Side-chain edits in a minibinder against a bacterial tetraphosphatase

The target, symmetrical bis(5'-nucleosyl)-tetraphosphatase from Bacillales: MNLDILKQATKNELPTSRWEHTLRVLDTAIDLIQDRQIDLLSIQVAAVLHDFCKFWPDEELKKWISKYELPRELLHYHKEIWHAPVGAEVARIKWGITDEAILNAIRYHTTGRPEMTEIEKIIFVADYIEPGRKFPDVEEVRKTAETHLDGAVAQSLRNTISFLESRNQMVYPLTLQAYGYYKHCLG

The starting design, a 64-residue minibinder: GLTRRDVLEWFKYFTDKEAVEKMQDFLGKNGLNYDVKNMKDLRRAIKEMPQKDVEALFLFLYFR

The site spans helices and loops of the target, mixing nonpolar residues (F55, F135, P136, F163, L164) with charged ones (R18, E80, R133, K134, R167). The binder meets it mainly with helices 1, 2 and 4. Every structure and outcome here is computed, and none has been confirmed by experiment. Each variant is compared with the parent, meaning the best design so far, which changes only when an edit is kept.

Problem: Does F63N reduce the binder's affinity for the target?

Solution: Yes, it is predicted to. On binder helix 4, F63 nestles among the target's H78, E80, T110, T160 and L164. Asparagine retains only E80 of these, and a new backbone hydrogen bond to target R133 apparently cannot make up for the missing ring.

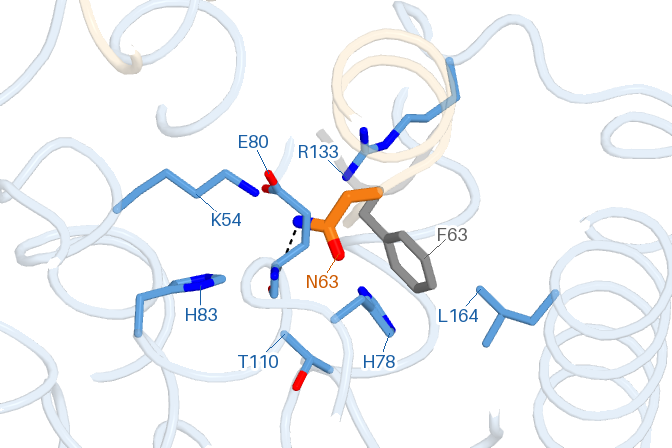
F63N, with the old side chain gray, the new one orange, and target residues including H78, E80 and L164 blue. In every panel, a dashed line is a polar contact in that particular model; the text follows the consensus of the predictions, so the two can differ.

Problem: Is the Y62R variant a gain or a loss for binding?

Solution: Seemingly neither; the prediction is a wash, and the parent stays. Y62, also on helix 4, lies against the target's F135, T160 and F163. Arginine keeps the F163 contact and hydrogen-bonds to target Y128 and the backbone of N159, which may offset what it gives up.

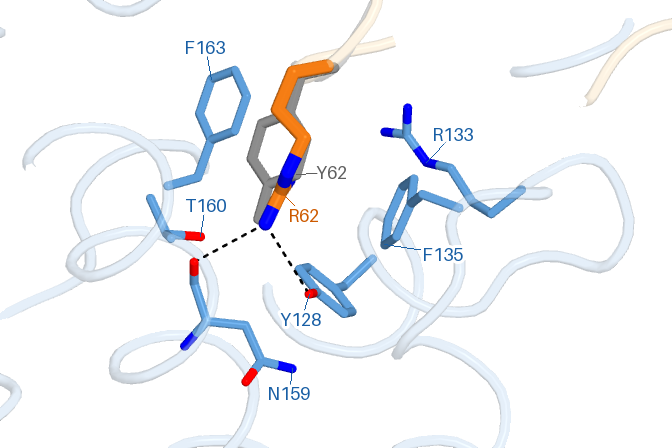
Y62R beside target Y128, F135, N159, T160 and F163.

Problem: If the D25H variant were built, would it beat the parent at binding?

Solution: Probably not; it is predicted to fall short. D25, on helix 2, touches the target's P15 and F55 and hydrogen-bonds to S17. Histidine preserves both nonpolar contacts but drops the hydrogen bond, a likely source of the loss.

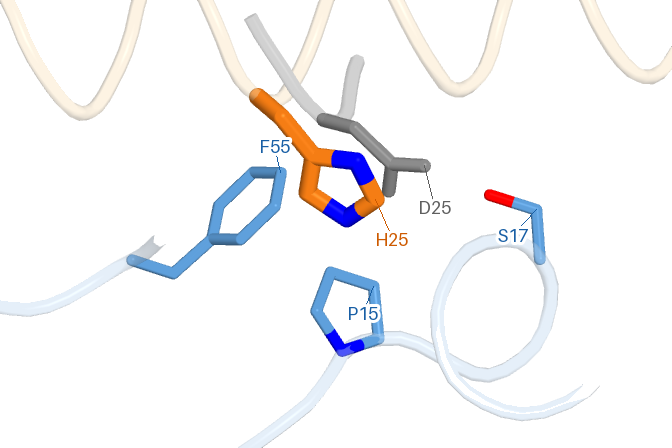
D25H with target P15, S17 and F55.

Problem: What does K29Y do to affinity?

Solution: Nothing meaningful; predicted affinity holds steady, and the edit is not kept. On helix 2, K29 rests on target F55 and hydrogen-bonds to the backbone of K54. Tyrosine loses that bond but touches both residues and forms hydrogen bonds with target K79 and E80. The contacts do not explain why this wider reach brings no gain.

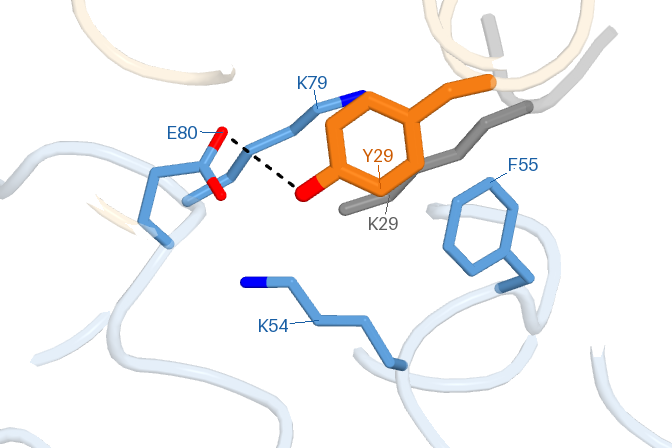
K29Y among target K54, F55, K79 and E80.

Problem: Would the D25E variant outcompete the parent for the target?

Solution: Plausibly not; they are modelled as evenly matched, so aspartate stays. Glutamate is one carbon longer, yet it still meets target P15 and F55 and, unlike histidine, maintains the hydrogen bond to S17.

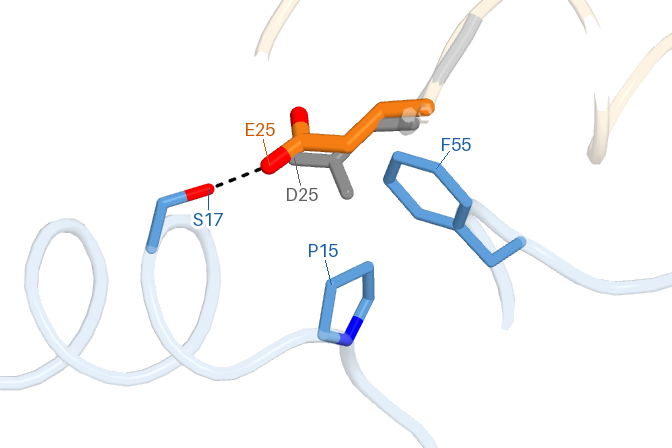
D25E with target P15, S17 and F55.

Problem: Which word fits the Y62Q variant's binding, stronger or weaker?

Solution: Weaker, by prediction. Glutamine holds on to target F163 but loses F135, T160 and the backbone hydrogen bond to R133. Arginine gives up the same contacts but adds hydrogen bonds, which suggests that removing this ring requires compensation.

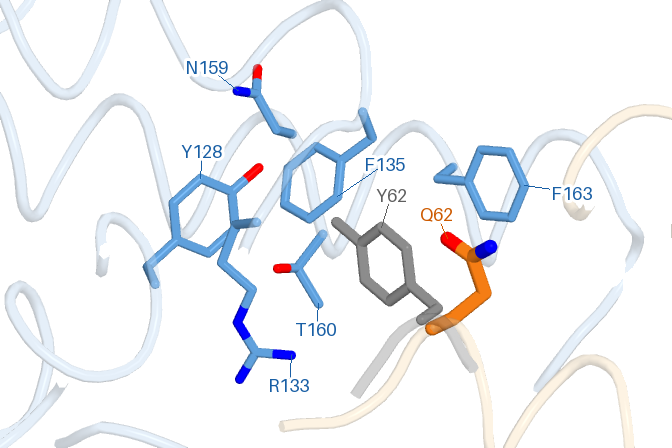
Y62Q beside target R133, F135, T160 and F163.

Problem: Does E18Y reduce affinity for the target?

Solution: Yes, predicted affinity falls by a large margin. E18, on helix 2, forms a salt bridge with target K134, whereas the uncharged tyrosine finds no lasting partner. Binder Y62 also loses its backbone bond to target R133, so the charge pair may help seat the binder against this whole loop.

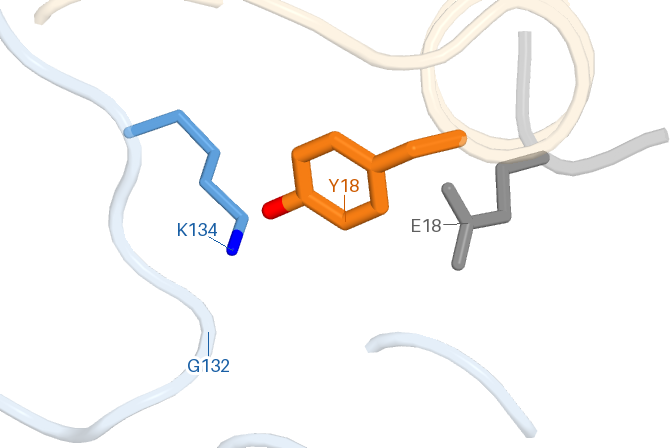
E18Y near target G132 and K134.

Problem: Would you call D25N a gain or a loss for binding?

Solution: Seemingly neither; computed binding is about level, and the parent stands. Asparagine keeps the contacts with target P15 and F55 and the hydrogen bond to S17. Taken with histidine and glutamate, this implies that the bond matters more here than a negative charge.

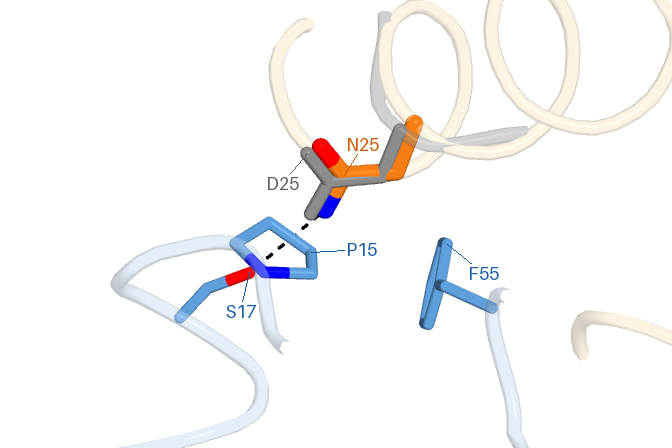
D25N with target P15, S17 and F55.

Problem: Assuming the F63T variant were built, would it bind better than the parent?

Solution: Probably not; it is expected to fall short. Threonine only grazes the target's K54, E80 and R133, leaving H78, T110, T160 and L164 behind. Like asparagine, it seems too small and polar for the space phenylalanine fills.

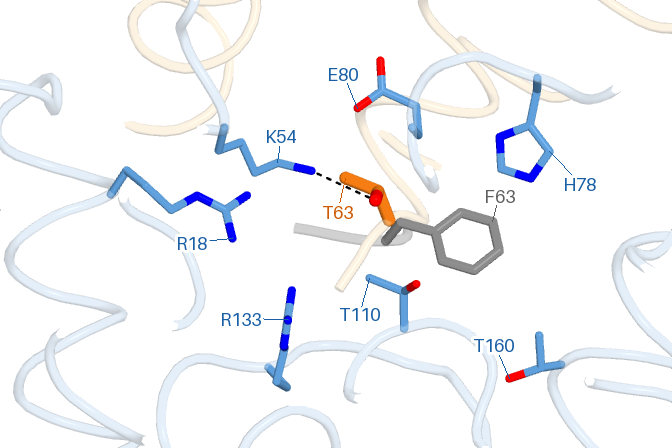
F63T amid target K54, H78, E80, T110, R133 and T160.

Problem: What does F60I do to the binder's affinity?

Solution: It lowers the predicted affinity. F60, on helix 4, leans on target F55, while isoleucine meets E80 instead. Helix 2 is affected too: binder D25 loses target P15 and S17, and binder K29 loses F55. Pairing the two aromatic rings may organize this patch in a way a branched aliphatic chain cannot.

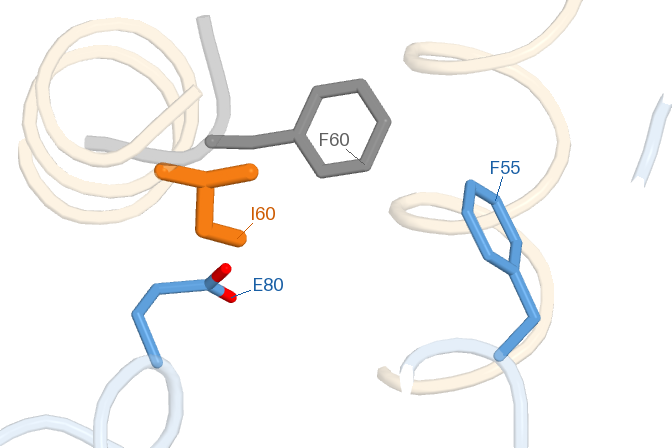
F60I next to target F55 and E80.

Problem: Would the L2I variant outcompete the parent?

Solution: Yes, it is predicted to, and it becomes the new parent. L2, in the binder's N-terminal loop, has no consistent contact with the target. Isoleucine settles against target R167 and Q169, though binder L59 lets go of Q169. Branching closer to the backbone may suit this spot, and a new salt bridge between binder K29 and target D58 could contribute, although it also appears in losing variants.

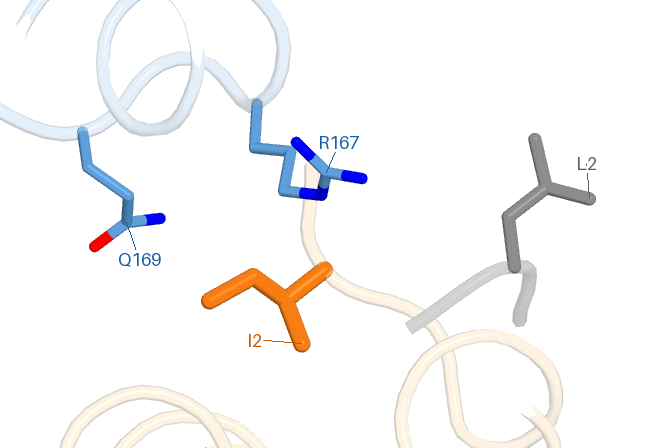
L2I near target R167 and Q169, with the old binder laid onto the new pose.

Problem: Is the R64G variant's binding stronger or weaker?

Solution: Stronger, as modelled, so the edit is kept alongside L2I. In the parent, the C-terminal R64 touches target Y128 and forms a salt bridge with D127, but sits close to the positive R133. Glycine retains only the backbone hydrogen bond to target R18, while binder Y62 gains a hydrogen bond to Y128. Relief from charge repulsion or crowding plausibly outweighs the lost salt bridge.

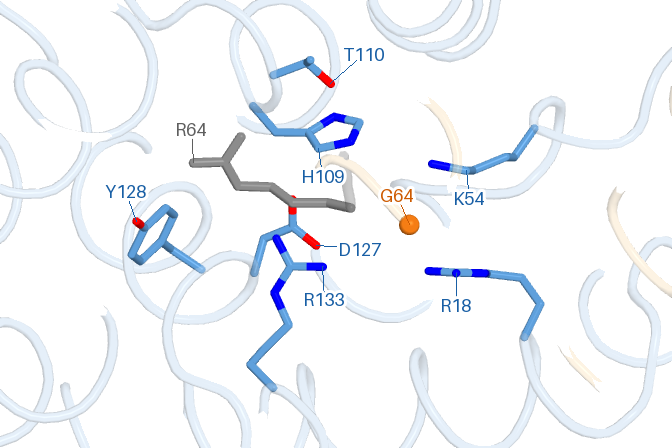
R64G among target R18, D127, Y128 and R133.

Problem: Does L61D reduce the binder's affinity?

Solution: Yes, the computed affinity drops. L61, on helix 4, makes no persistent target contact, while aspartate gains a salt bridge to target R18 and a backbone hydrogen bond to R133. However, binder E18 loses its bridge to target K134, and binder W10 and Y13 part from target F163 and P136, respectively. The new attraction may pull the binder away from more useful contacts.

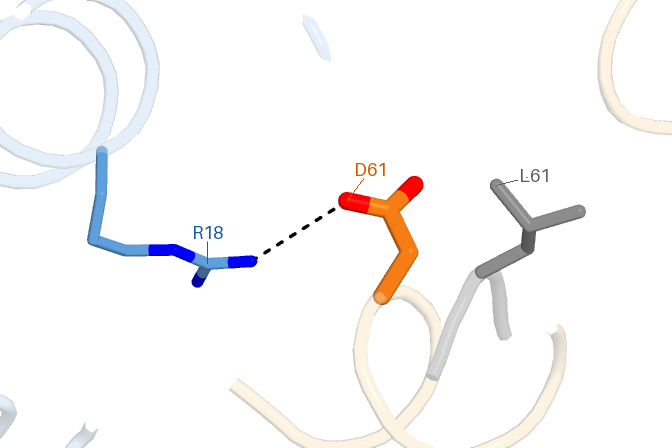
L61D beside target R18.

Problem: Is F58E a gain or a loss for binding?

Solution: Seemingly a loss, going by the prediction. F58, on helix 4, lies against target F163 and R167. Glutamate still touches F163 and forms a salt bridge with R167, but binder I2 loses both target R167 and Q169. That disruption, or the cost of placing a charge beside a nonpolar ring, may outweigh the bridge.

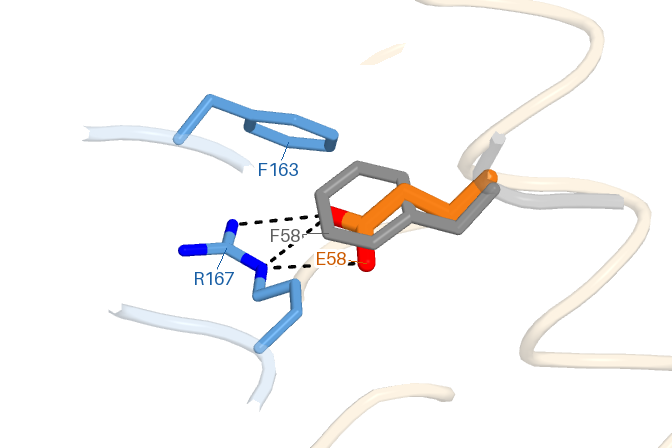
F58E with target F163 and R167.

Problem: If the F58L variant were built, would it beat the parent at binding?

Solution: Most likely yes, by prediction, and the edit is kept. Leucine maintains contact with target F163 but releases R167, which now forms a salt bridge with D6 on binder helix 1. Binder E21 also gains contact with target S17. A smaller side chain that, unlike glutamate, stays nonpolar seems to satisfy F163 while leaving R167 room to pair elsewhere.

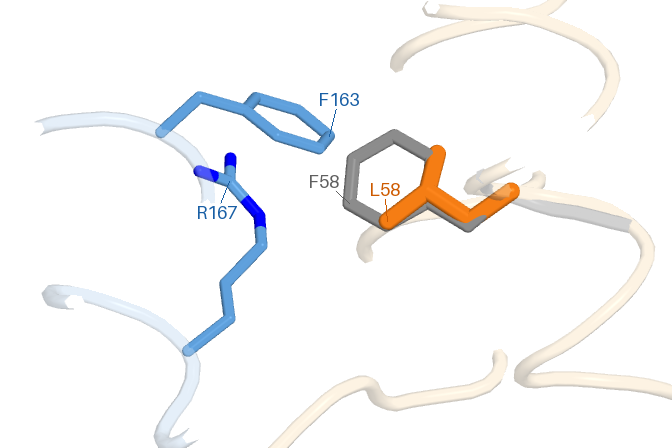
F58L with target F163 and R167.

The best design overall carries L2I, R64G and F58L. Its predicted binding is far better than the starting design's, and its interface is modelled with confidence.

Its sequence: GITRRDVLEWFKYFTDKEAVEKMQDFLGKNGLNYDVKNMKDLRRAIKEMPQKDVEALLLFLYFG

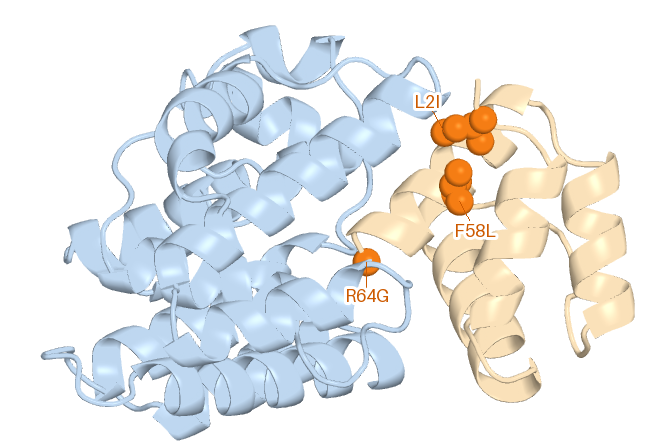
The final complex, with the target pale blue, the binder pale orange, and side chains that differ from the start as orange spheres.

Against this target, the predictions favor a largely nonpolar face on binder helix 4: F63 in the space lined by target H78, T110 and L164, F60 against target F55, and leucine at 58 against target F163. Position 62 suits tyrosine, or a replacement such as arginine that brings its own hydrogen bonds.

On helix 2, they favor glutamate at 18 opposite target K134, and a hydrogen-bond partner for target S17 at 25, where aspartate, glutamate and asparagine serve about equally. Position 29 accepts lysine or tyrosine. At the binder's ends, isoleucine is preferred at 2, and glycine over arginine at 64, near the target's R18 and R133.

They disfavor small polar residues at 63, glutamine at 62, isoleucine at 60, histidine at 25 and, above all, tyrosine in place of the acid at 18. They also argue against acids at 58 and 61, where each new salt bridge comes with lost contacts elsewhere and weaker predicted binding.